The target is a GIY-YIG domain-containing protein from Nitrospirota, and the sequence shown may be a single domain of it.

Target sequence: MVVTSMDKSNNENWCVYVLKCRNDFLYIGLTNNIDRRLKEHERGTGSKFVRSHRPFELVKTIPCKNATQARSLEYNLKKLKRSRKIEVLNLGIEAVKR

The site is mostly helical, running from Q69 to V88, with I62 and P63 on a neighbouring strand. It combines nonpolar residues (I62, L73, L77, L80, V88), polar ones (Q69, S72, Y75, N76, S83) and a basic stretch (K79, K81, R82, R84). The binder is an antibody Fv, numbered sequentially along each chain. Its residues are marked heavy-chain or light-chain, and unmarked residues belong to the target.

Starting design: VH: EVQLVQSGAEVKKPGASVKVSCKASGYDISTNSMYWVRQAPGQGLEWIGEILAIVDVRNFNEKFKSRATLTVDTSTSTAYLELSSLRSEDTAVYYCARLHKDAYWGQGTLVTVSS VL: DIQMTQSPSSLSASVGDRVTITCKASQNVDDELAWFQQKPGKAPKGLIYSATNLQSGVPSRFSGSGSGTDFTLTISSLQPEDFATYYCQQDYGEEDTFGQGTKVEIK

Computed backbone of the complex, before any changes:
């Protein structure tokens, strides 16, 4: 019996991620495959915001158990007050002033 | 199926502290902000603060910032509000709430501060 | 912080009436406004989130409208169980704030 892709495949892993884009804009997103999603963003097929604000850098990922947890966390991170959002997302004071 | 169950009523003297618990079930407490709100007798709703445990951040109403402590124990799925240096004006029902899209509120905890 | 002013502070209406409650923010809050209902002796209950979205299980006679600074909660046909106090809340600013409440009494 040939043991195939099931043994070698990673089930997709949900996470919430943060990109630092051009002009220090931040993009918060979620995905079940961060490597694939970063390649989509690199090719300009990920989101309109990231495409128009290239280049970008991945600055944070937060692993999630499933899609429901990822959606909840994405929502709550986007609703953080600006002062806390800057702190959590590892933005320097200099970046905020811009 | 989401439930927030709070600890029972408390009677305190001025100058004491109180710690109200809020046990969450049916969702992940760590990835959802927990709000704390109080209501004095015959009065409106007053926001105390909020905590997002997975990133360990808090925001407070400036009125309470020096006296309020918000924590979450993820292993027991329980949030806590501790309010110190109590005064008679702190007599209120204290609520925990999750205010993601659909809102869920605890049943409230009456804290009475009297001499 | 952002002050939320509700109008009216109280009202009396008959079953079947259309009831309108307004909430005015002292500065822009985009659509970051929620409406809650509270009956005497009970915890608040969510009605509307993000200014216009009806929460699950809330009757369709409730609706929310507005953006920016001016918001409205409408009950299209008041029912006896709608006797309650209604609060708006913004979570746009650095601190969340509630309106002072509007008490709706049924004649």
């Amino acid at each position: 019996m040939v043991v195939t892709s099931m043994d070698k495949s990673n089930n997709e892993n949900w996470c919430v991620y943060v990109l630092k884009c051009r002009n220090d804009f931040l993009y918060i997103g979620l995905t079940n495959n961060i490597d694939r999603r970063l390649k989509e963003h690199e090719r300009g097929t990920g989101s309109k915001f990231v495409r128009s604000h290239r280049p970008f850098e991945l600055v944070k990922t937060i692993p999630c158990k499933n899609a429901t947890q990822a959606r909840s966390l994405e929502y709550n991170l986007k609703k953080l007050k600006r002062s806390r959002k800057i702190e959590v997302l590892n933005l320097g004071i200099e970046a905020v002033k811009r | 199926e989401v439930q927030l169950v709070q600890s029972g009523a408390e009677v305190k003297k001025p100058g004491a502290s109180v710690k109200v618990s809020c046990k969450a079930s049916g969702y992940d407490i760590s990835t959802n902000s927990m709000y704390w709100v109080r209501q004095a007798p015959g009065q409106g709703l007053e926001w105390i603060g909020e905590i997002l445990a997975i990133v360990d951040v808090r925001n407070f109403n400036e009125k309470f910032k020096s006296r309020a402590t918000l924590t979450v124990d993820t292993s027991t799925s329980t949030a806590y509000l501790e309010l110190s240096s109590l005064r008679s004006e702190d007599t209120a029902v204290y609520y925990c709430a999750r205010l993601h899209k659909d809102a869920y509120w605890g049943q409230g905890t009456l804290v009475t501060v009297s001499s | 912080d952002i002050q939320m002013t509700q109008s009216p502070s109280s009202l009396s209406a008959s079953v079947g009436d259309r009831v309108t409650i307004t909430c005015k923010a002292s500065q822009n809050v985009d659509d970051e406004l929620a409406w809650f209902q509270q009956k005497p002796g009970k915890a608040p209950k969510g009605l509307i989130y993000s200014a216009t979205n009806l929460q699950s299980g809330v009757p369709s006679r409730f609706s929310g409208s507005g953006s920016g600074t001016d918001f409205t909660l409408t009950i299209s046909s008041l029912q006896p169980e709608d006797f309650a106090t209604y609060y708006c809340q913004q979570d746009y600013g650095e601190e969340d704030t509630f309106g002072q409440g509007t008490k709706v009494e049924i004649k």

All structures and binding effects described here are computed, not measured. Each step mutates the parent, meaning the best design so far.

## Step 1

In heavy-chain E50->D + L52->I, the original CDR-H2 glutamate grazes K81 and the leucine packs against N76 and L80. Predicted binding holds steady, and the parent is kept. The aspartate forms a salt bridge with R84, but the isoleucine only brushes L73, and heavy-chain S33 loses its backbone hydrogen bond to N76. Gains and losses may cancel.

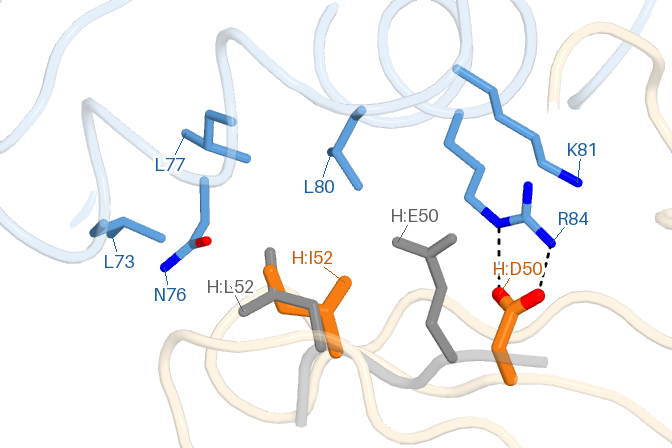
Heavy-chain E50->D + L52->I near N76, L80, K81 and R84, with old side chains gray, new ones orange and target residues blue. The close-ups each come from a single predicted structure, whose polar contacts are dashed; the text counts only contacts that most of the models share.

## Step 2

Light-chain G93->R replaces a CDR-L3 glycine whose backbone hydrogen-bonds to K81. The variant is predicted to bind less strongly than the parent and is dropped. It has no reliable modelled placement. The loop may lack room for a side chain, and a positive charge is plausibly unwelcome beside the basic stretch.

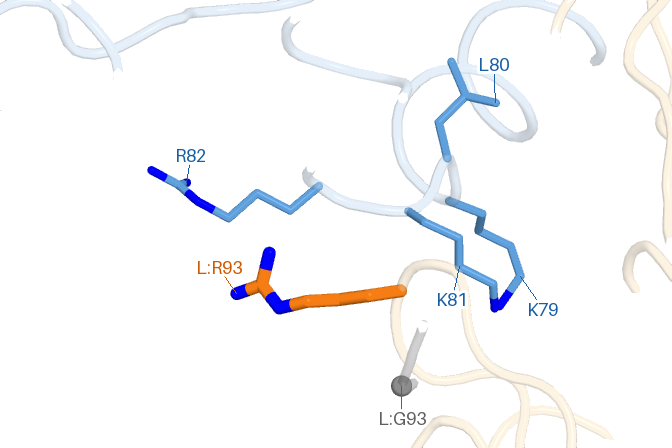
Light-chain G93->R, overlaid on the parent's pose, near K79, L80, K81 and R82.

## Step 3

Heavy-chain D28->Y + L52->F puts aromatic rings in place of an aspartate that hydrogen-bonds to Q69 and the leucine on N76 and L80. The predicted verdict is impairment, so the parent stays. The complex cannot be modelled with confidence. A lost hydrogen bond or crowding against the helix could be responsible.

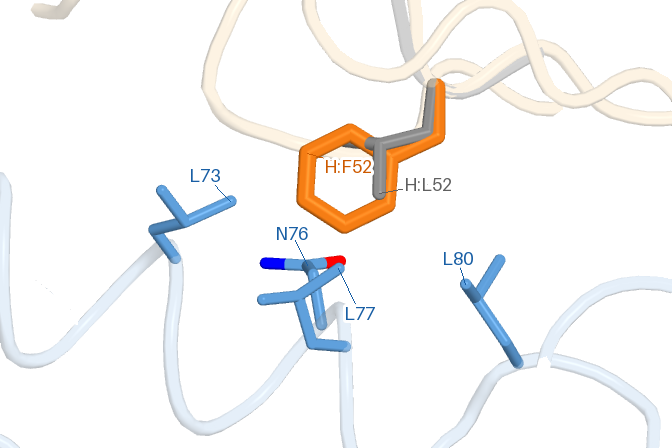
Heavy-chain L52->F, overlaid on the parent's pose, near L73, N76, L77 and L80.

## Step 4

Heavy-chain I54->V + light-chain G93->I shortens a residue resting on I62 and L73 and enlarges the glycine bonded to K81. We see looser predicted binding, and neither mutation is kept. The binding geometry is uncertain. Valine may cover the nonpolar patch less well, or isoleucine may strain the light-chain loop.

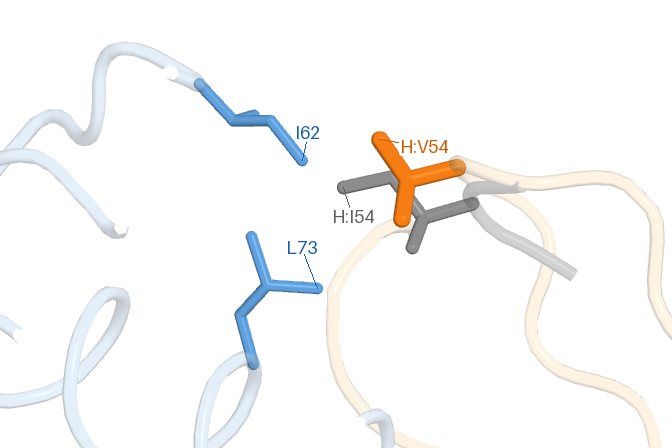
Heavy-chain I54->V near I62 and L73.

## Step 5

Heavy-chain K101->R changes a CDR-H3 lysine that makes only glancing contact with Y75. Computed binding is about level with the parent, which remains in place. Arginine does pack against Y75, but this added contact, with the positive charge retained, brings no clear benefit.

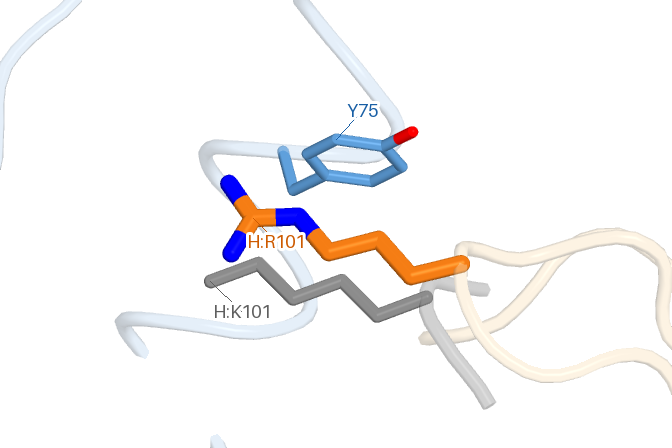
Heavy-chain K101->R beside Y75.

## Step 6

Heavy-chain V55->K replaces a valine seated against L77 and V88. The variant is predicted to bind far less strongly and is rejected. No dependable pose emerges. The likely cost is forcing a long, charged side chain into a hydrophobic spot suited to a compact one.

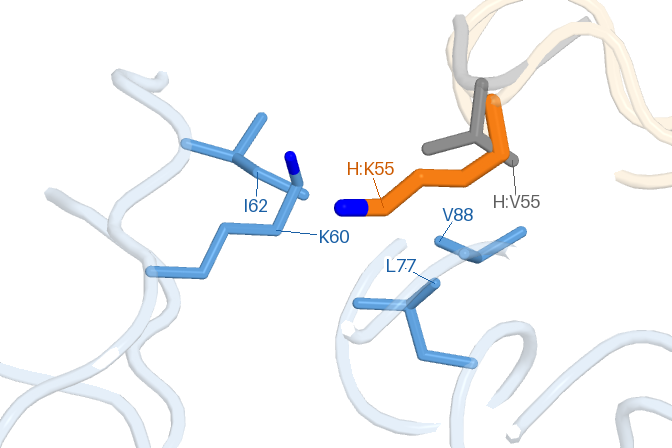
Heavy-chain V55->K, overlaid on the parent's pose, near K60, I62, L77 and V88.

## Step 7

Heavy-chain T31->V + K101->I alters the lysine near Y75 and a CDR-H1 threonine that lies against Q69 and L73, its backbone bonded to N76. The predicted verdict is improvement, and this variant becomes the parent.

Valine keeps the threonine's contacts and adds S72, isoleucine packs on Y75, and heavy-chain R58 gains a backbone hydrogen bond to R84. Nonpolar side chains may suit this helix face because they cost less to remove from water. Neither mutation can be credited alone.

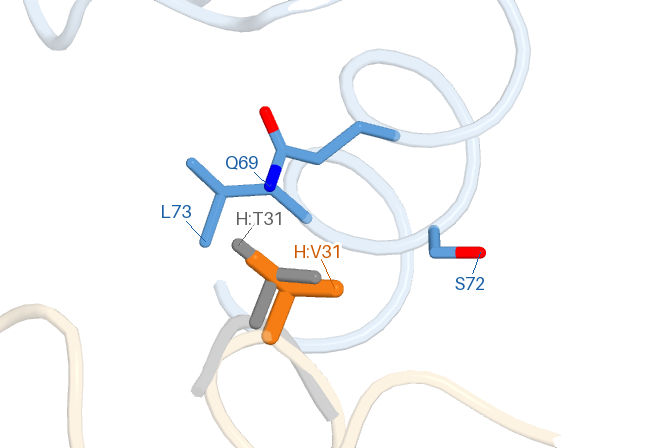
Heavy-chain T31->V near Q69, S72 and L73.

## Step 8

Light-chain E32->Y replaces a CDR-L1 glutamate that forms a salt bridge with K79. Modelled binding is looser, and the glutamate stays. Tyrosine rests against R98 instead, and the bond from heavy-chain R58 to R84 disappears. The new packing apparently does not repay the lost charge pair.

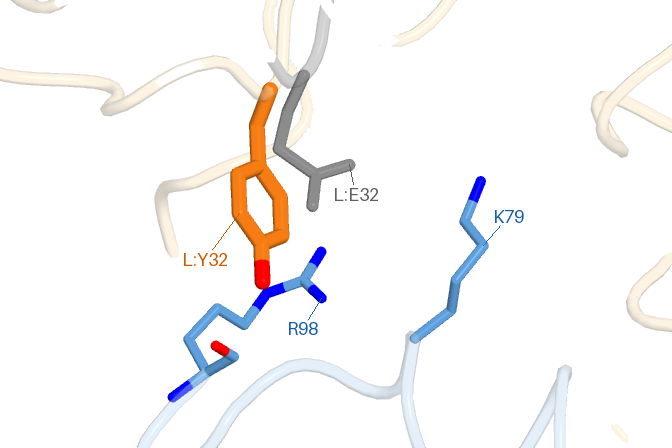
Light-chain E32->Y near K79 and R98.

## Step 9

Heavy-chain D28->N + N32->W changes CDR-H1 residues that hydrogen-bond to Q69 and N76, respectively. Predicted binding deteriorates sharply, and the pair is discarded. The model gives no trustworthy arrangement. Tryptophan may be too bulky beside N76, although removing the aspartate's charge could also contribute.

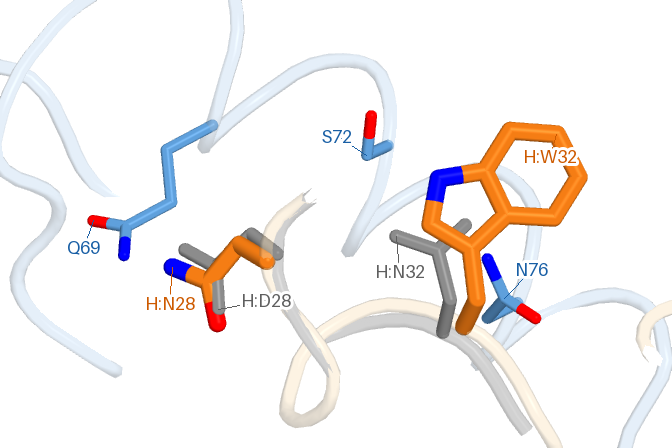
Heavy-chain D28->N + N32->W, overlaid on the parent's pose, near Q69, S72 and N76.

## Step 10

Light-chain E94->D shortens a glutamate that hydrogen-bonds to the backbone of R82 and S83 and to the S83 side chain. The variant is expected to bind less strongly, so the parent is retained. Aspartate only skims K81 and S83. It has the same charge but apparently lacks the reach to make those bonds.

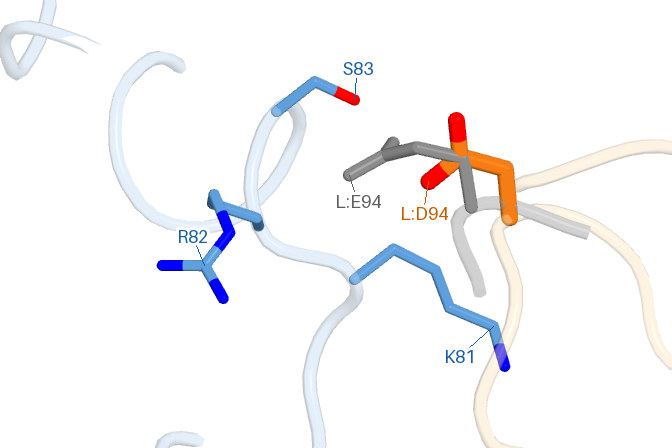
Light-chain E94->D near K81, R82 and S83.

## Step 11

Heavy-chain N32->D + L52->I changes the asparagine bonded to N76 and the leucine, which in this parent contacts N76, L77 and L80. The computed verdict is impairment, and the parent stands.

The binder shifts: aspartate bonds to S72, and isoleucine retains only N76. New contacts appear, including a salt bridge from heavy-chain E50 to K79, but packing from heavy-chain V31 to L73 and heavy-chain V55 to V88 is lost, as is the heavy-chain S33 bond to N76. The shift seems to give up more than it gains.

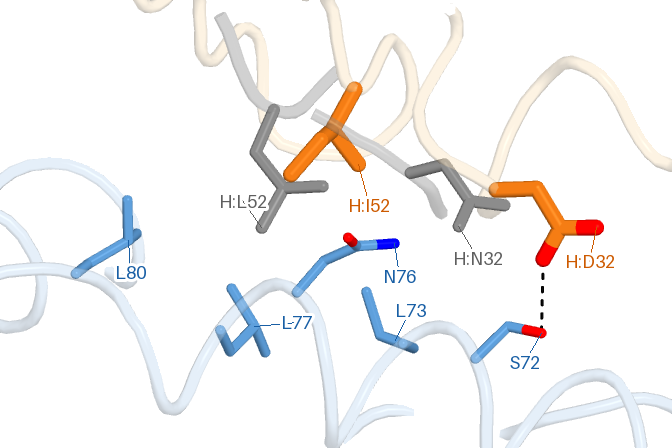
Heavy-chain N32->D + L52->I near S72, N76, L77 and L80.

## Step 12

Heavy-chain N32->S + light-chain E94->Q shrinks the partner of N76 and neutralizes the partner of R82 and S83. We see much looser predicted binding, and the variant is set aside. Its placement on the target is unresolved. Serine may fall short of N76, and glutamine lacks the charge that complements the basic stretch, but their effects cannot be separated.

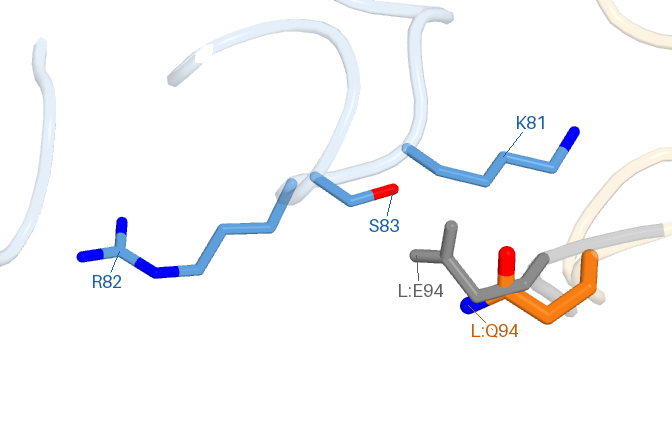
Light-chain E94->Q near K81, R82 and S83.

## Step 13

Light-chain G93->S adds a small polar side chain to the glycine whose backbone bonds to K81. Predicted binding deteriorates, and glycine is kept. Again the pose is uncertain. Since even serine is disfavored, the loop probably relies on glycine's small size or backbone freedom, which would also fit the arginine and isoleucine variants.

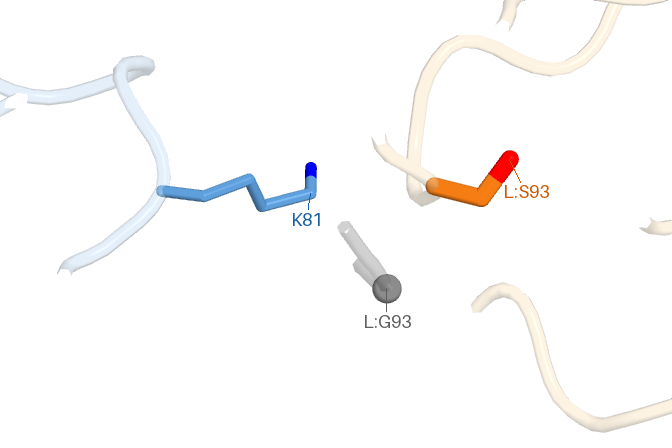
Light-chain G93->S beside K81.

## Step 14

Heavy-chain I54->Y replaces an isoleucine that now packs only against L73. The variant is predicted to bind more strongly and becomes the parent. Tyrosine lies against I62, Q69 and L73 and hydrogen-bonds to Q69 and the P63 backbone, although the heavy-chain R58 bond to R84 is lost. A broad ring with a polar tip seems well matched to this nonpolar patch and its polar rim.

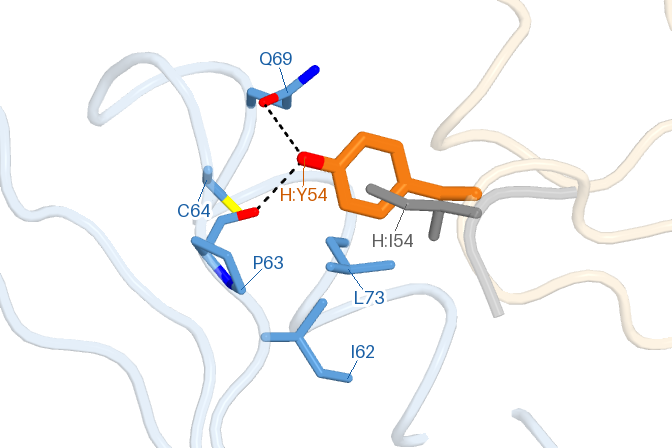
Heavy-chain I54->Y near I62, P63, Q69 and L73.

## Step 15

Heavy-chain S33->I replaces a serine that contacts N76 through a backbone hydrogen bond. The predicted verdict is improvement, and the mutation is carried forward.

Isoleucine preserves that bond and packs against N76, K79 and L80, probably filling space that serine leaves open. Nearby, heavy-chain E50 gains a salt bridge with K81 and heavy-chain N59 packs against the same lysine. Hydrogen bonds from heavy-chain H100 to N76 and from the light-chain D91 and G93 backbones to K81 are lost, apparently at an affordable cost.

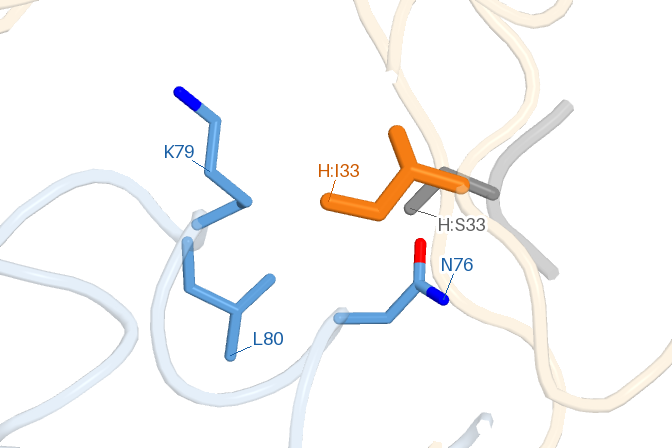
Heavy-chain S33->I near N76, K79 and L80.

## Step 16

Heavy-chain I33->S + V55->W restores serine where isoleucine contacts N76, K79 and L80, and enlarges the valine on L77 and V88. Computed binding is much looser, so the parent is kept.

Serine retains only the backbone bond, and the salt bridge from heavy-chain E50 to K81 disappears. Tryptophan adds contact with L73, but neighbouring heavy-chain Y54 loses its hydrogen bonds to P63 and Q69. The reversion probably explains part of the drop, and the large ring may also displace the tyrosine.

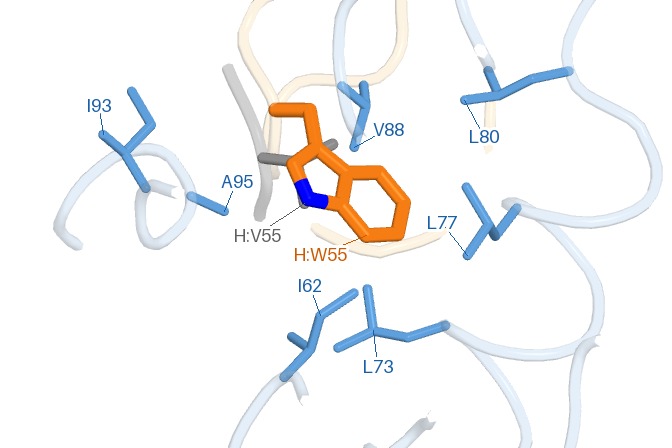
Heavy-chain V55->W near I62, L73, L77 and V88.

## Final design and target preferences

The best design is the step 15 variant, carrying heavy-chain T31->V + S33->I + I54->Y + K101->I. It is predicted to bind far better than the starting design, with a confidently modelled interface.

Final design: VH: EVQLVQSGAEVKKPGASVKVSCKASGYDISVNIMYWVRQAPGQGLEWIGEILAYVDVRNFNEKFKSRATLTVDTSTSTAYLELSSLRSEDTAVYYCARLHIDAYWGQGTLVTVSS VL: DIQMTQSPSSLSASVGDRVTITCKASQNVDDELAWFQQKPGKAPKGLIYSATNLQSGVPSRFSGSGSGTDFTLTISSLQPEDFATYYCQQDYGEEDTFGQGTKVEIK

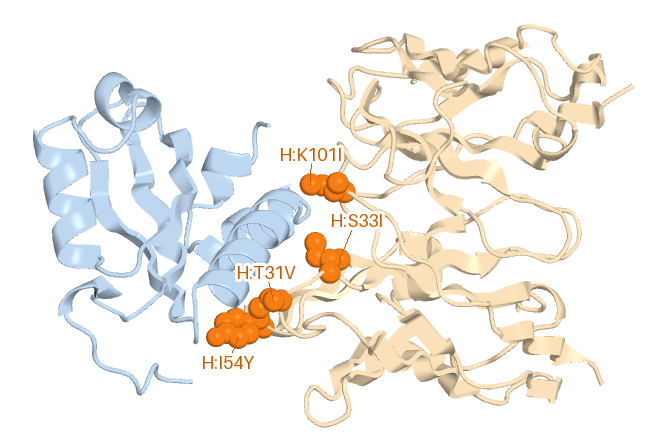
The whole final complex, with the target pale blue, the binder pale orange and side chains that differ from the start as orange spheres.

The predictions favor well-fitted nonpolar side chains along the helical face. The clearest cases are heavy-chain I33 against N76, K79 and L80, and heavy-chain Y54, which covers I62 and L73 while bonding to P63 and Q69. Heavy-chain V31 on L73 and heavy-chain I101 on Y75 are favored as a pair. Heavy-chain L52, V55 and V57 complete the packing on L77, L80 and V88. Heavy-chain D28 and N32 supply hydrogen bonds to Q69 and N76, and appear worth keeping, although they are only ever mutated alongside other residues.

At the basic stretch, the predictions favor acidic partners with enough reach: light-chain E32 and D91 for K79, heavy-chain E50 and light-chain D96 for K81, and light-chain E94 for R82 and S83. They disfavor replacing light-chain G93, shortening light-chain E94, exchanging the light-chain E32 salt bridge for aromatic packing, and putting lysine at heavy-chain position 55. Large aromatics at heavy-chain positions 32, 52 and 55 also look risky, though that evidence comes only from paired mutations.